The target is a putative cytoplasmic protein from Enterobacteriaceae.

Target sequence: MNDYGDLPLTVLFTSQQIIIETYICPANTIRNTAEFNVFLLRNQKVLPLSSVGITRVKQEEYYVTFGALSLNSSLDDVTLEITTLIENALDIVEITQDYLQE

Starting antibody Fv, numbered sequentially along each chain: VH: EVQLVQSGAEVKKPGASVKVSCKASGYTFNSYAIHWVRQAPGQGLEWIGGIYPFVNVPVYRRKFQGRVTMTADTSTSTVYMELSSLRSEDTAVYYCARLSKKTYAFVWGQGTLVTVSS VL: DVQVTQSPSSLSASVGDRVTITCRSSQSVTGGLLPNLLSWYLHKPGKAPQLLIYEASNRASGVPDRFSGSGSGTDFTLTISSLQPEDFATYYCMQRLRVHYTFGQGTKVEIK

In silico complex, binder last:
């Protein structure tokens, strides 16, 4: 039941899509955000079913990964997106170690 | 310097559980996963799983699904691995490990011997 | 799950011999932000594993020149060009596939 811990997933239903999103890390932990952002922008296409962005929460910025699904998506589609997003988030967390402040 | 210090050796009976701790220091705890690897006597190294402290998310090898639980306590910079329904085959040295920057190779703790005997 | 098979499981060799160990993965993996990482470790009883080779062919700091790695896709090789007495150990390859890790079963190298 708790195989994936307490990952902070957010599911948002809009008029056009379902957005599933999870937080990766605070932006202020990254040594050189310009370098990291360019890396992410160049490489994020290798992440299946997910994109990477920055979001602001209460005056702090966080890197996030998210996917957008059709409102017509099946339960299987949603389940696949969630499991894929979790693995992508963890993949991104591991690459951040090259960009952390020391 | 990066240090991973594990709890001491354990002796358990079949059917019991064991919880091994791994206290980390010398780096930003939340930014790195901690992995667990074991070696049974006369056997090879076997990856059990890992945990990502910031989001408190574990990933387990399928073989261990249902018997292993990994947790992180950010206030003490400590990761725990609990293995339940122990069998004699679970007798092993258990290592925690963190990936190093750039090489993505493991930096290892000192190991914890867990002995399961009737 | 990915399966990683080493060959041979054990070998005996003399000091000075060239030793070759192979590692074969059940699948070549694409995807993710990190390249598929294959590493070679040396492991002696009572000690933590020691990194020899990372990213298939890069020698770790402090590792003697006699150790080299090669390969790509699903087939990888560790070569010890001239075996030394301290090279008695068990050798493991390890593959990272996304967030999962798999060790080969190990190769025990016995001197003499």
């Amino acid at each position: 039941m708790n195989d994936y811990g307490d990952l902070p997933l957010t599911v948002l239903f809009t008029s056009q899509q379902i957005i599933i999103e999870t937080y990766i890390c605070p932006a202020n932990t990254i040594r050189n955000t310009a370098e990291f952002n360019v890396f992410l922008l160049r490489n994020q296409k290798v992440l299946p079913l997910s994109s990477v962005g920055i979001t602001r929460v209460k005056q702090e910025e966080y890197y996030v990964t998210f996917g957008a699904l059709s409102l017509n998506s099946s339960l299987d589609d949603v389940t696949l997106e969630i499991t894929t997003l979790i693995e992508n988030a963890l993949d991104i967390v591991e690459i951040t170690q090259d960009y952390l402040q020391e | 310097e990066v240090q991973l210090v594990q709890s001491g050796a354990e002796v358990k009976k079949p059917g019991a559980s064991v919880k091994v701790s791994c206290k980390a220091s010398g780096y930003t705890f939340n930014s790195y996963a901690i992995h667990w690897v074991r070696q049974a006597p006369g056997q090879g190294l076997e990856w059990i799983g890992g945990i990502y402290p910031f989001v408190n998310v574990p990933v387990y090898r399928r073989k261990f699904q249902g018997r292993v639980t990994m947790t992180a306590d950010t206030s003490t910079s400590t990761v725990y691995m609990e293995l339940s329904s122990l069998r004699s085959e679970d007798t092993a040295v258990y290592y925690c490990a963190r990936l190093s920057k750039k090489t993505y190779a493991f930096v290892w703790g000192q190991g914890t011997l867990v002995t399961v005997s009737s | 799950d990915v399966q990683v098979t080493q060959s041979p499981s054990s070998l005996s060799a003399s000091v000075g011999d060239r030793v070759t160990i192979t590692c074969r993965s059940s699948q070549s993996v694409t995807g993710g932000l990190l390249p598929n990482l294959l590493s070679w470790y040396l492991h002696k009883p009572g000690k933590a594993p020691q990194l020899l080779i990372y990213e298939a062919s890069n020698r770790a700091s402090g590792v003697p020149d006699r150790f080299s790695g090669s390969g790509s896709g699903t087939d990888f090789t560790l070569t010890i060009s001239s075996l030394q007495p301290e090279d008695f150990a068990t050798y493991y390859c390890m593959q990272r596939l996304r967030v999962h890790y798999t060790f080969g079963q190990g190769t025990k190298v016995e001197i003499k």

All structures and binding effects here are computed predictions, not experimental measurements.

## Variant 1

Heavy-chain Y52R and Y104D put charges in place of tyrosines. Y52 lies against target L90, V93 and E94 and hydrogen-bonds to E94, while Y104 contacts target Q97 and hydrogen-bonds to D98. Predicted affinity falls sharply. The antibody cannot be placed reliably, so its new contacts are unknown, but an aspartate near target D98 may be repelled.

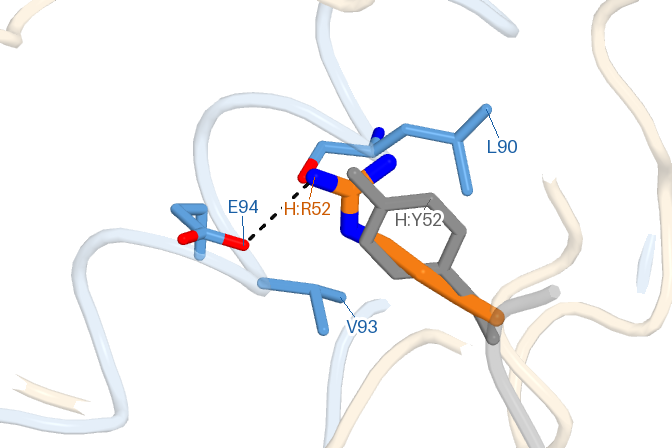
Heavy-chain Y52R, with the old side chain gray, the new one orange, and target L90, V93 and E94 blue. The close-ups each come from a single predicted structure, whose polar contacts are dashed; the text follows the consensus of the predictions, so the two can differ.

## Variant 2

Heavy-chain S31D changes a serine touching target L100, and light-chain R98T removes an arginine that salt-bridges target E87 and hydrogen-bonds to N88. The pair is predicted to impair binding severely. No dependable pose emerges, though both substitutions make the antibody more negative, which probably suits this acidic target poorly.

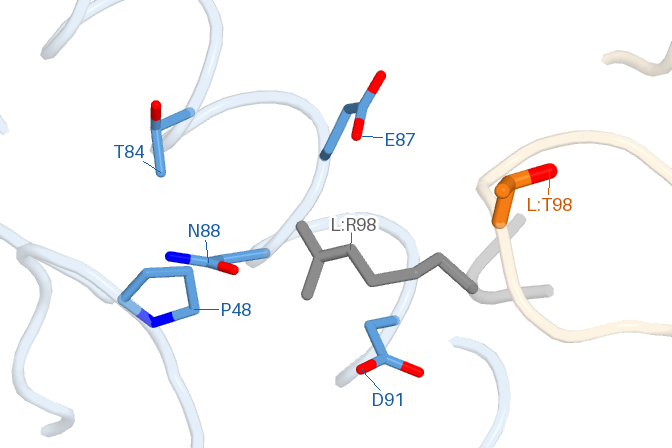
Light-chain R98T with target E87, N88 and D91.

## Variant 3

Heavy-chain S31W enlarges the serine beside target L100, and heavy-chain N56M replaces a residue that grazes target Y4 and D6. Predicted binding is reduced. The tryptophan may be too bulky, but the docking is too uncertain to tell.

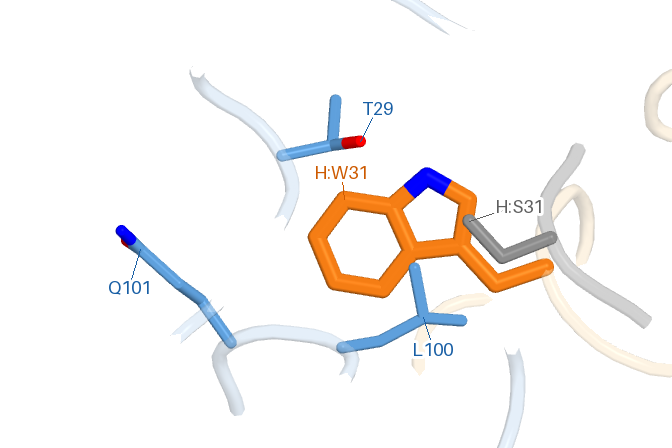
Heavy-chain S31W with target T29, L100 and Q101.

## Variant 4

Heavy-chain L99F alters a leucine that skims target E94 and Q97, while light-chain R98M replaces the partner of target E87 and N88. This is a poorer predicted binder, with no trustworthy pose. Methionine keeps much of arginine's length but cannot form its salt bridge, which may contribute.

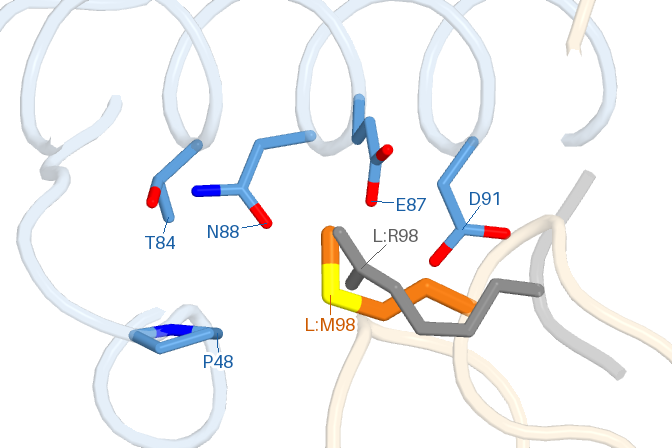
Light-chain R98M with target E87, N88 and D91.

## Variant 5

Heavy-chain F54H and light-chain V99T introduce polarity with little change in size. F54 rests on target I24, C25 and P26, and V99 on target L90 and D91. Predicted affinity rises greatly, and this replaces the starting antibody as the working design.

The pose shifts. Heavy-chain H54 now sits against target V93, Q97 and L100 and hydrogen-bonds to T96, while light-chain T99 keeps target L90. In the heavy chain, Y52 gains target Q97, V55 gains target V93, and K101 trades its salt bridge from target E102 to D98. Heavy-chain Y32 loosens from target Q97, and heavy-chain Y104 loses its bond to target D98. A ring that can also hydrogen-bond plausibly suits this partly polar helix, though either substitution could drive the gain.

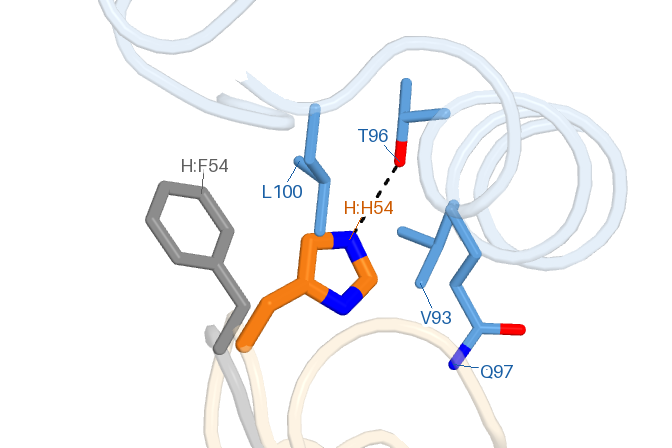
Heavy-chain F54H with target V93, T96, Q97 and L100.

## Variant 6

Heavy-chain Y32T and light-chain G31W change residues that only brush target Q97 and V46, respectively. Predicted binding is reduced. T32 finds no lasting partner, W31 merely grazes target V46 and P48, and heavy-chain H54 loses target Q97. The added bulk apparently buys little contact.

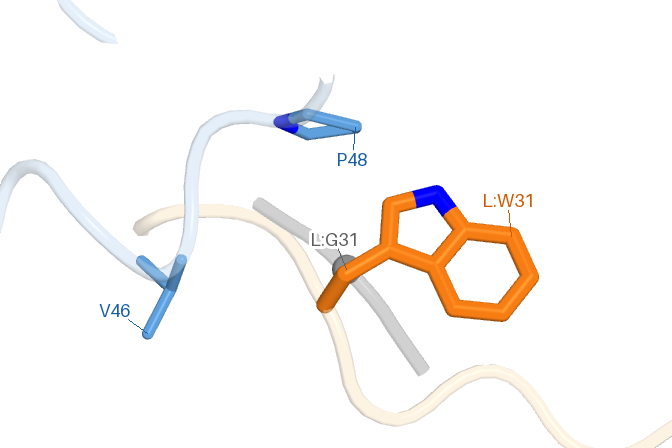
Light-chain G31W with target V46 and P48.

## Variant 7

Heavy-chain K101Y replaces the lysine paired with target D98, and light-chain G32Y replaces a glycine that shares a backbone hydrogen bond with target V46. Predicted affinity falls steeply.

In a shifted pose, light-chain Y32 meets target L47 and P48 and hydrogen-bonds to E87, but heavy-chain Y101 hardly reaches target Q97 and D98. Heavy-chain H54 also leaves target V93 and Q97. The new contacts seem not to repay the lost salt bridge and backbone bond.

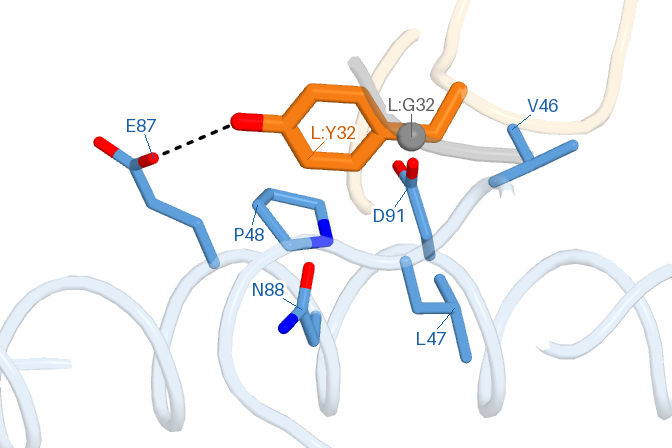
Light-chain G32Y with target V46, L47, P48 and E87.

## Variant 8

Heavy-chain H54T removes the ring bonded to target T96, and light-chain T99F enlarges the residue against target L90. The result is a much poorer predicted binder whose placement is unresolved. Threonine may be too short to stand in for histidine, or phenylalanine may crowd the helix.

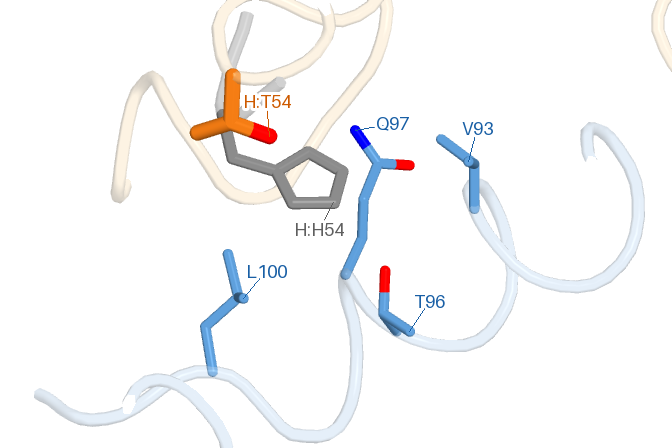
Heavy-chain H54T with target V93, T96, Q97 and L100.

## Variant 9

Light-chain L34G and R98G remove both side chains. L34 lies across target D91, E94 and I95, and R98 now salt-bridges target E87 and D91 and hydrogen-bonds to N88. Predicted binding is greatly reduced.

The glycines make only glancing contact. Heavy-chain A33 gains a backbone bond to target Q97, but light-chain G32 and L33 lose theirs to target V46 and D91. Beyond the missing side-chain contacts, added flexibility may unsettle CDR-L1.

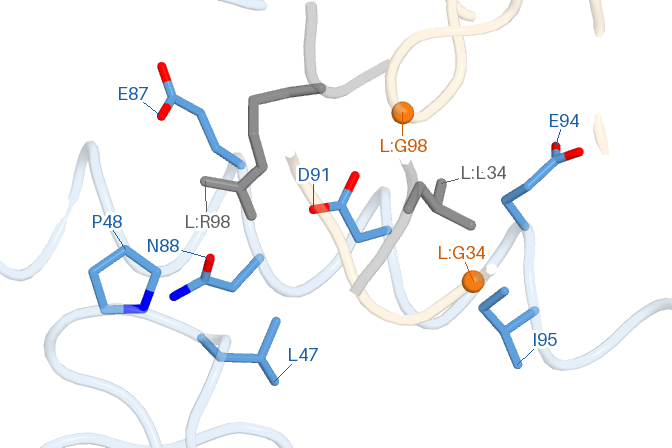
Light-chain R98G and L34G with target E87, N88, D91, E94 and I95.

## Variant 10

Heavy-chain Y52K replaces the ring spanning target V93, E94 and Q97, and heavy-chain K101V removes the salt bridge to target D98. Together they are predicted to impair binding strongly. The model settles on no clear pose. As in variant 1, a positive charge near target E94 may be a poor exchange for tyrosine's broad surface.

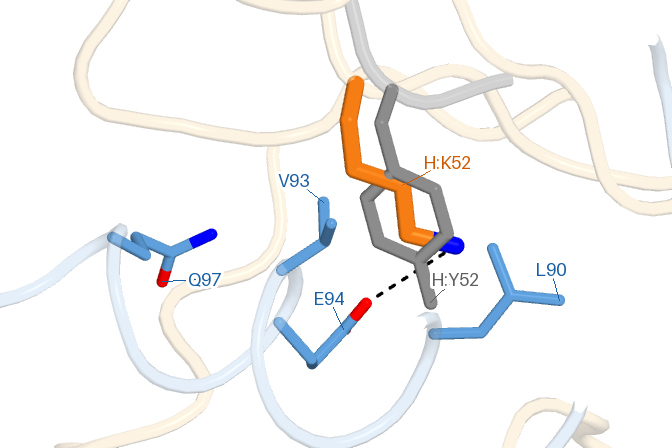
Heavy-chain Y52K with target L90, V93, E94 and Q97.

## Variant 11

Light-chain G32N changes the glycine bonded to target V46, and light-chain R98L replaces the arginine engaging target E87, N88 and D91. Predicted affinity falls markedly.

N32 only skims target V46 and D91, and L98 touches target E87 without polar bonds. Light-chain L33 also loses target I92 and its backbone bond to D91. The acidic patch probably needs a positive partner, and the loop may need glycine to approach closely.

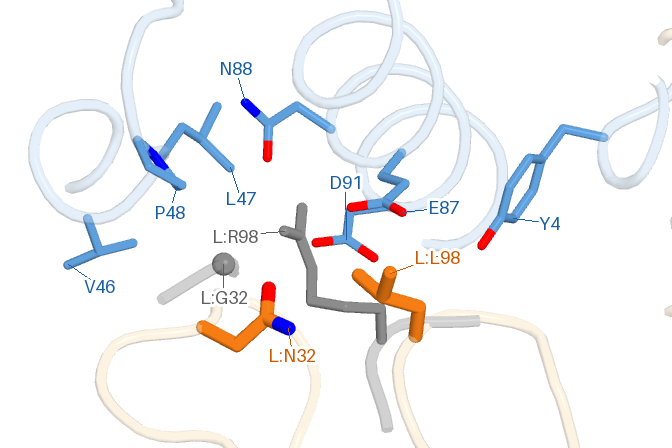
Light-chain R98L and G32N with target V46, E87, N88 and D91.

## Variant 12

Heavy-chain H54L replaces the histidine contacting target V93, T96, Q97 and L100, while light-chain T99V restores the original valine beside target L90. This is a far poorer predicted binder.

L54 keeps only target V93, and V99 touches target E87 and L90. Despite some gains elsewhere, heavy-chain Y52 loses target V93 and Q97. Leucine's side chain cannot hydrogen-bond, which may leave CDR-H2 less well seated.

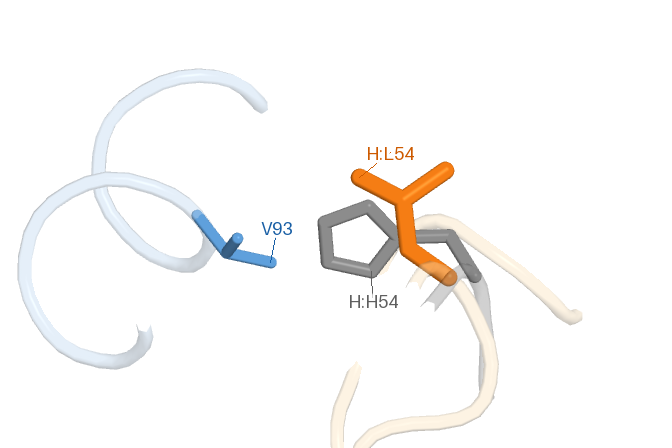
Heavy-chain H54L with target V93.

## Variant 13

Heavy-chain Y52N shortens the residue bonded to target E94. Light-chain L33R replaces a leucine nestled among target N43, V46, L47, I92 and I95. Predicted binding is severely reduced, and the complex cannot be modelled with confidence. Burying a charge in that largely hydrophobic pocket is probably costly, as is losing the tyrosine ring.

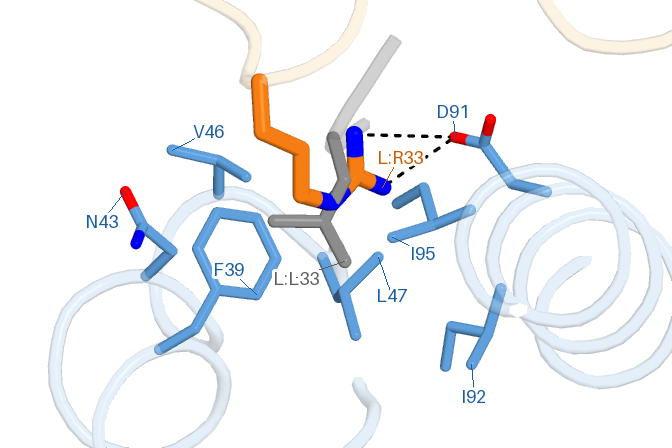
Light-chain L33R with target N43, V46, L47, I92 and I95.

## Variant 14

Heavy-chain P53I changes a proline that brushes target Q97, and heavy-chain H54F returns the partner of target T96 to phenylalanine. Predicted affinity falls.

I53 makes no persistent contact, and F54 touches target C25, V93 and L100 without bonding to T96. Heavy-chain Y52 loses target V93, Q97 and its bond to E94. This again suggests that histidine helps seat the loop, although removing proline could also reshape it.

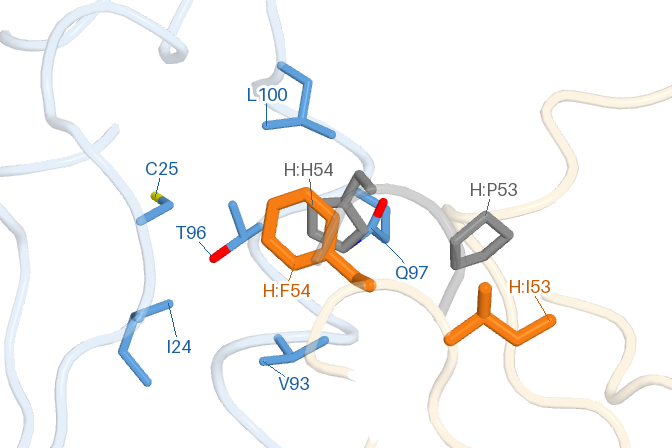
Heavy-chain H54F and P53I with target C25, V93, T96, Q97 and L100.

## Variant 15

Heavy-chain S31G trims a serine that now only grazes target Q97, and light-chain R96Y replaces an arginine salt-bridged to target E94. Predicted binding is much reduced.

G31 lightly touches target Q97 and L100, Y96 scarcely meets target E94, and light-chain L34 loses target D91. Since the serine made so little contact, the missing salt bridge is the likelier cause, though it is not tested alone.

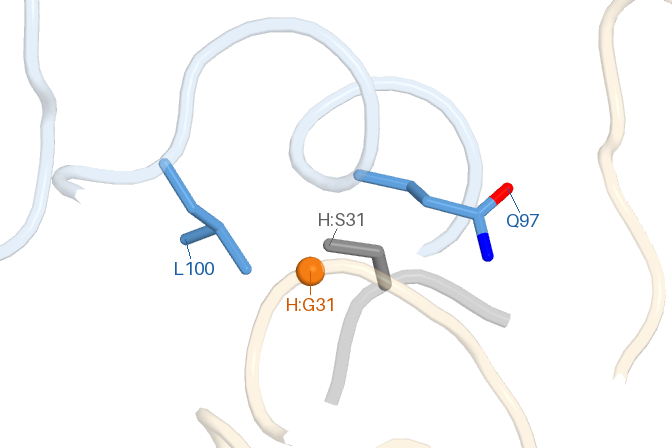
Heavy-chain S31G with target Q97 and L100.

## Variant 16

Heavy-chain S31N lengthens the same serine near target Q97, and heavy-chain K102E reverses the charge of a residue with no stable target contact. The pair is predicted to improve binding, and both substitutions enter the working design.

N31 rests against target L100 and hydrogen-bonds to the backbone of Q101. Heavy-chain A33 gains a backbone bond to target Q97, while heavy-chain H54 loses its contact there. The amide seems to offer useful reach without charge or great bulk. Heavy-chain E102 still has no regular partner, so contacts cannot explain any share it has in the gain.

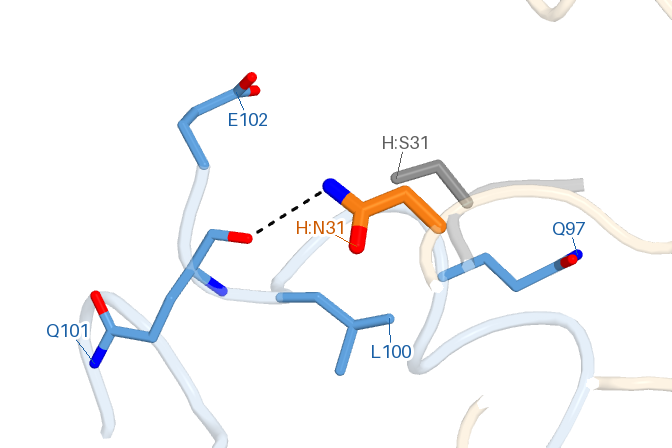
Heavy-chain S31N with target Q97, L100 and Q101.

## Variant 17

Light-chain L33Y enlarges the leucine among target N43, V46, L47 and I92, and light-chain L34N replaces its neighbour over target D91, E94 and I95. Predicted affinity falls sharply.

Y33 additionally reaches target F39, L40 and I95 and hydrogen-bonds to the L40 backbone. N34 bonds to the backbone of target D91 and keeps E94 and I95. These richer contacts do not explain the loss, though crowding or the cost of burying polar groups might.

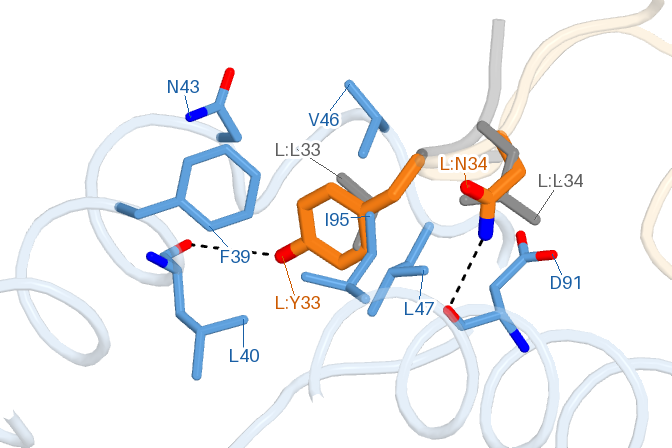
Light-chain L33Y and L34N with target F39, L40, D91 and I95.

## What the predictions favor

The best design is variant 16, a far better predicted binder than the start, with a confidently modelled interface. It carries heavy-chain S31N, F54H and K102E and light-chain V99T.

Final sequences: VH: EVQLVQSGAEVKKPGASVKVSCKASGYTFNNYAIHWVRQAPGQGLEWIGGIYPHVNVPVYRRKFQGRVTMTADTSTSTVYMELSSLRSEDTAVYYCARLSKETYAFVWGQGTLVTVSS VL: DVQVTQSPSSLSASVGDRVTITCRSSQSVTGGLLPNLLSWYLHKPGKAPQLLIYEASNRASGVPDRFSGSGSGTDFTLTISSLQPEDFATYYCMQRLRTHYTFGQGTKVEIK

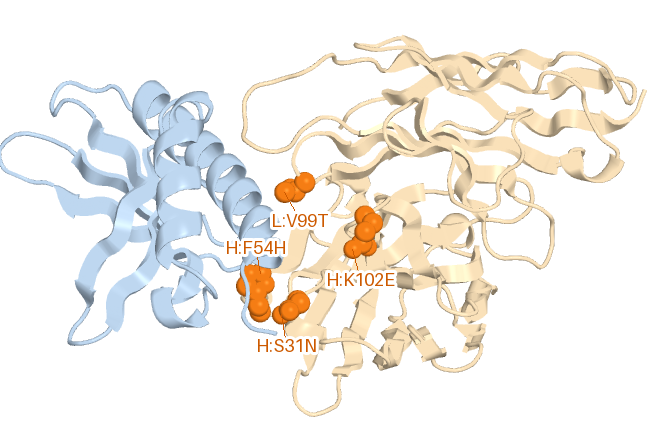
The whole final complex, with the target pale blue, the antibody pale orange and the side chains that differ from the start as orange spheres.

The predictions favor a binder that follows the target helix from E87 to D98 and meets its acidic residues with positive charge. Light-chain R98 serves target E87 and D91, light-chain R96 serves target E94, and heavy-chain K101 serves target D98.

In the heavy chain, they favor side chains that both fit closely and hydrogen-bond: tyrosine at 52 for target E94, histidine at 54 for target T96, and asparagine at 31 for the target Q101 backbone. In the light chain, they favor glycine at 32 against target V46, leucines at 33 and 34 around target I92 and I95, and a small residue such as threonine at 99 beside target L90.

They disfavor stripping those positive charges, replacing the polar rings, and putting charged or larger residues into the pocket around light-chain L33, even when contacts are added. Because the substitutions come in pairs, each preference at a single position remains an inference.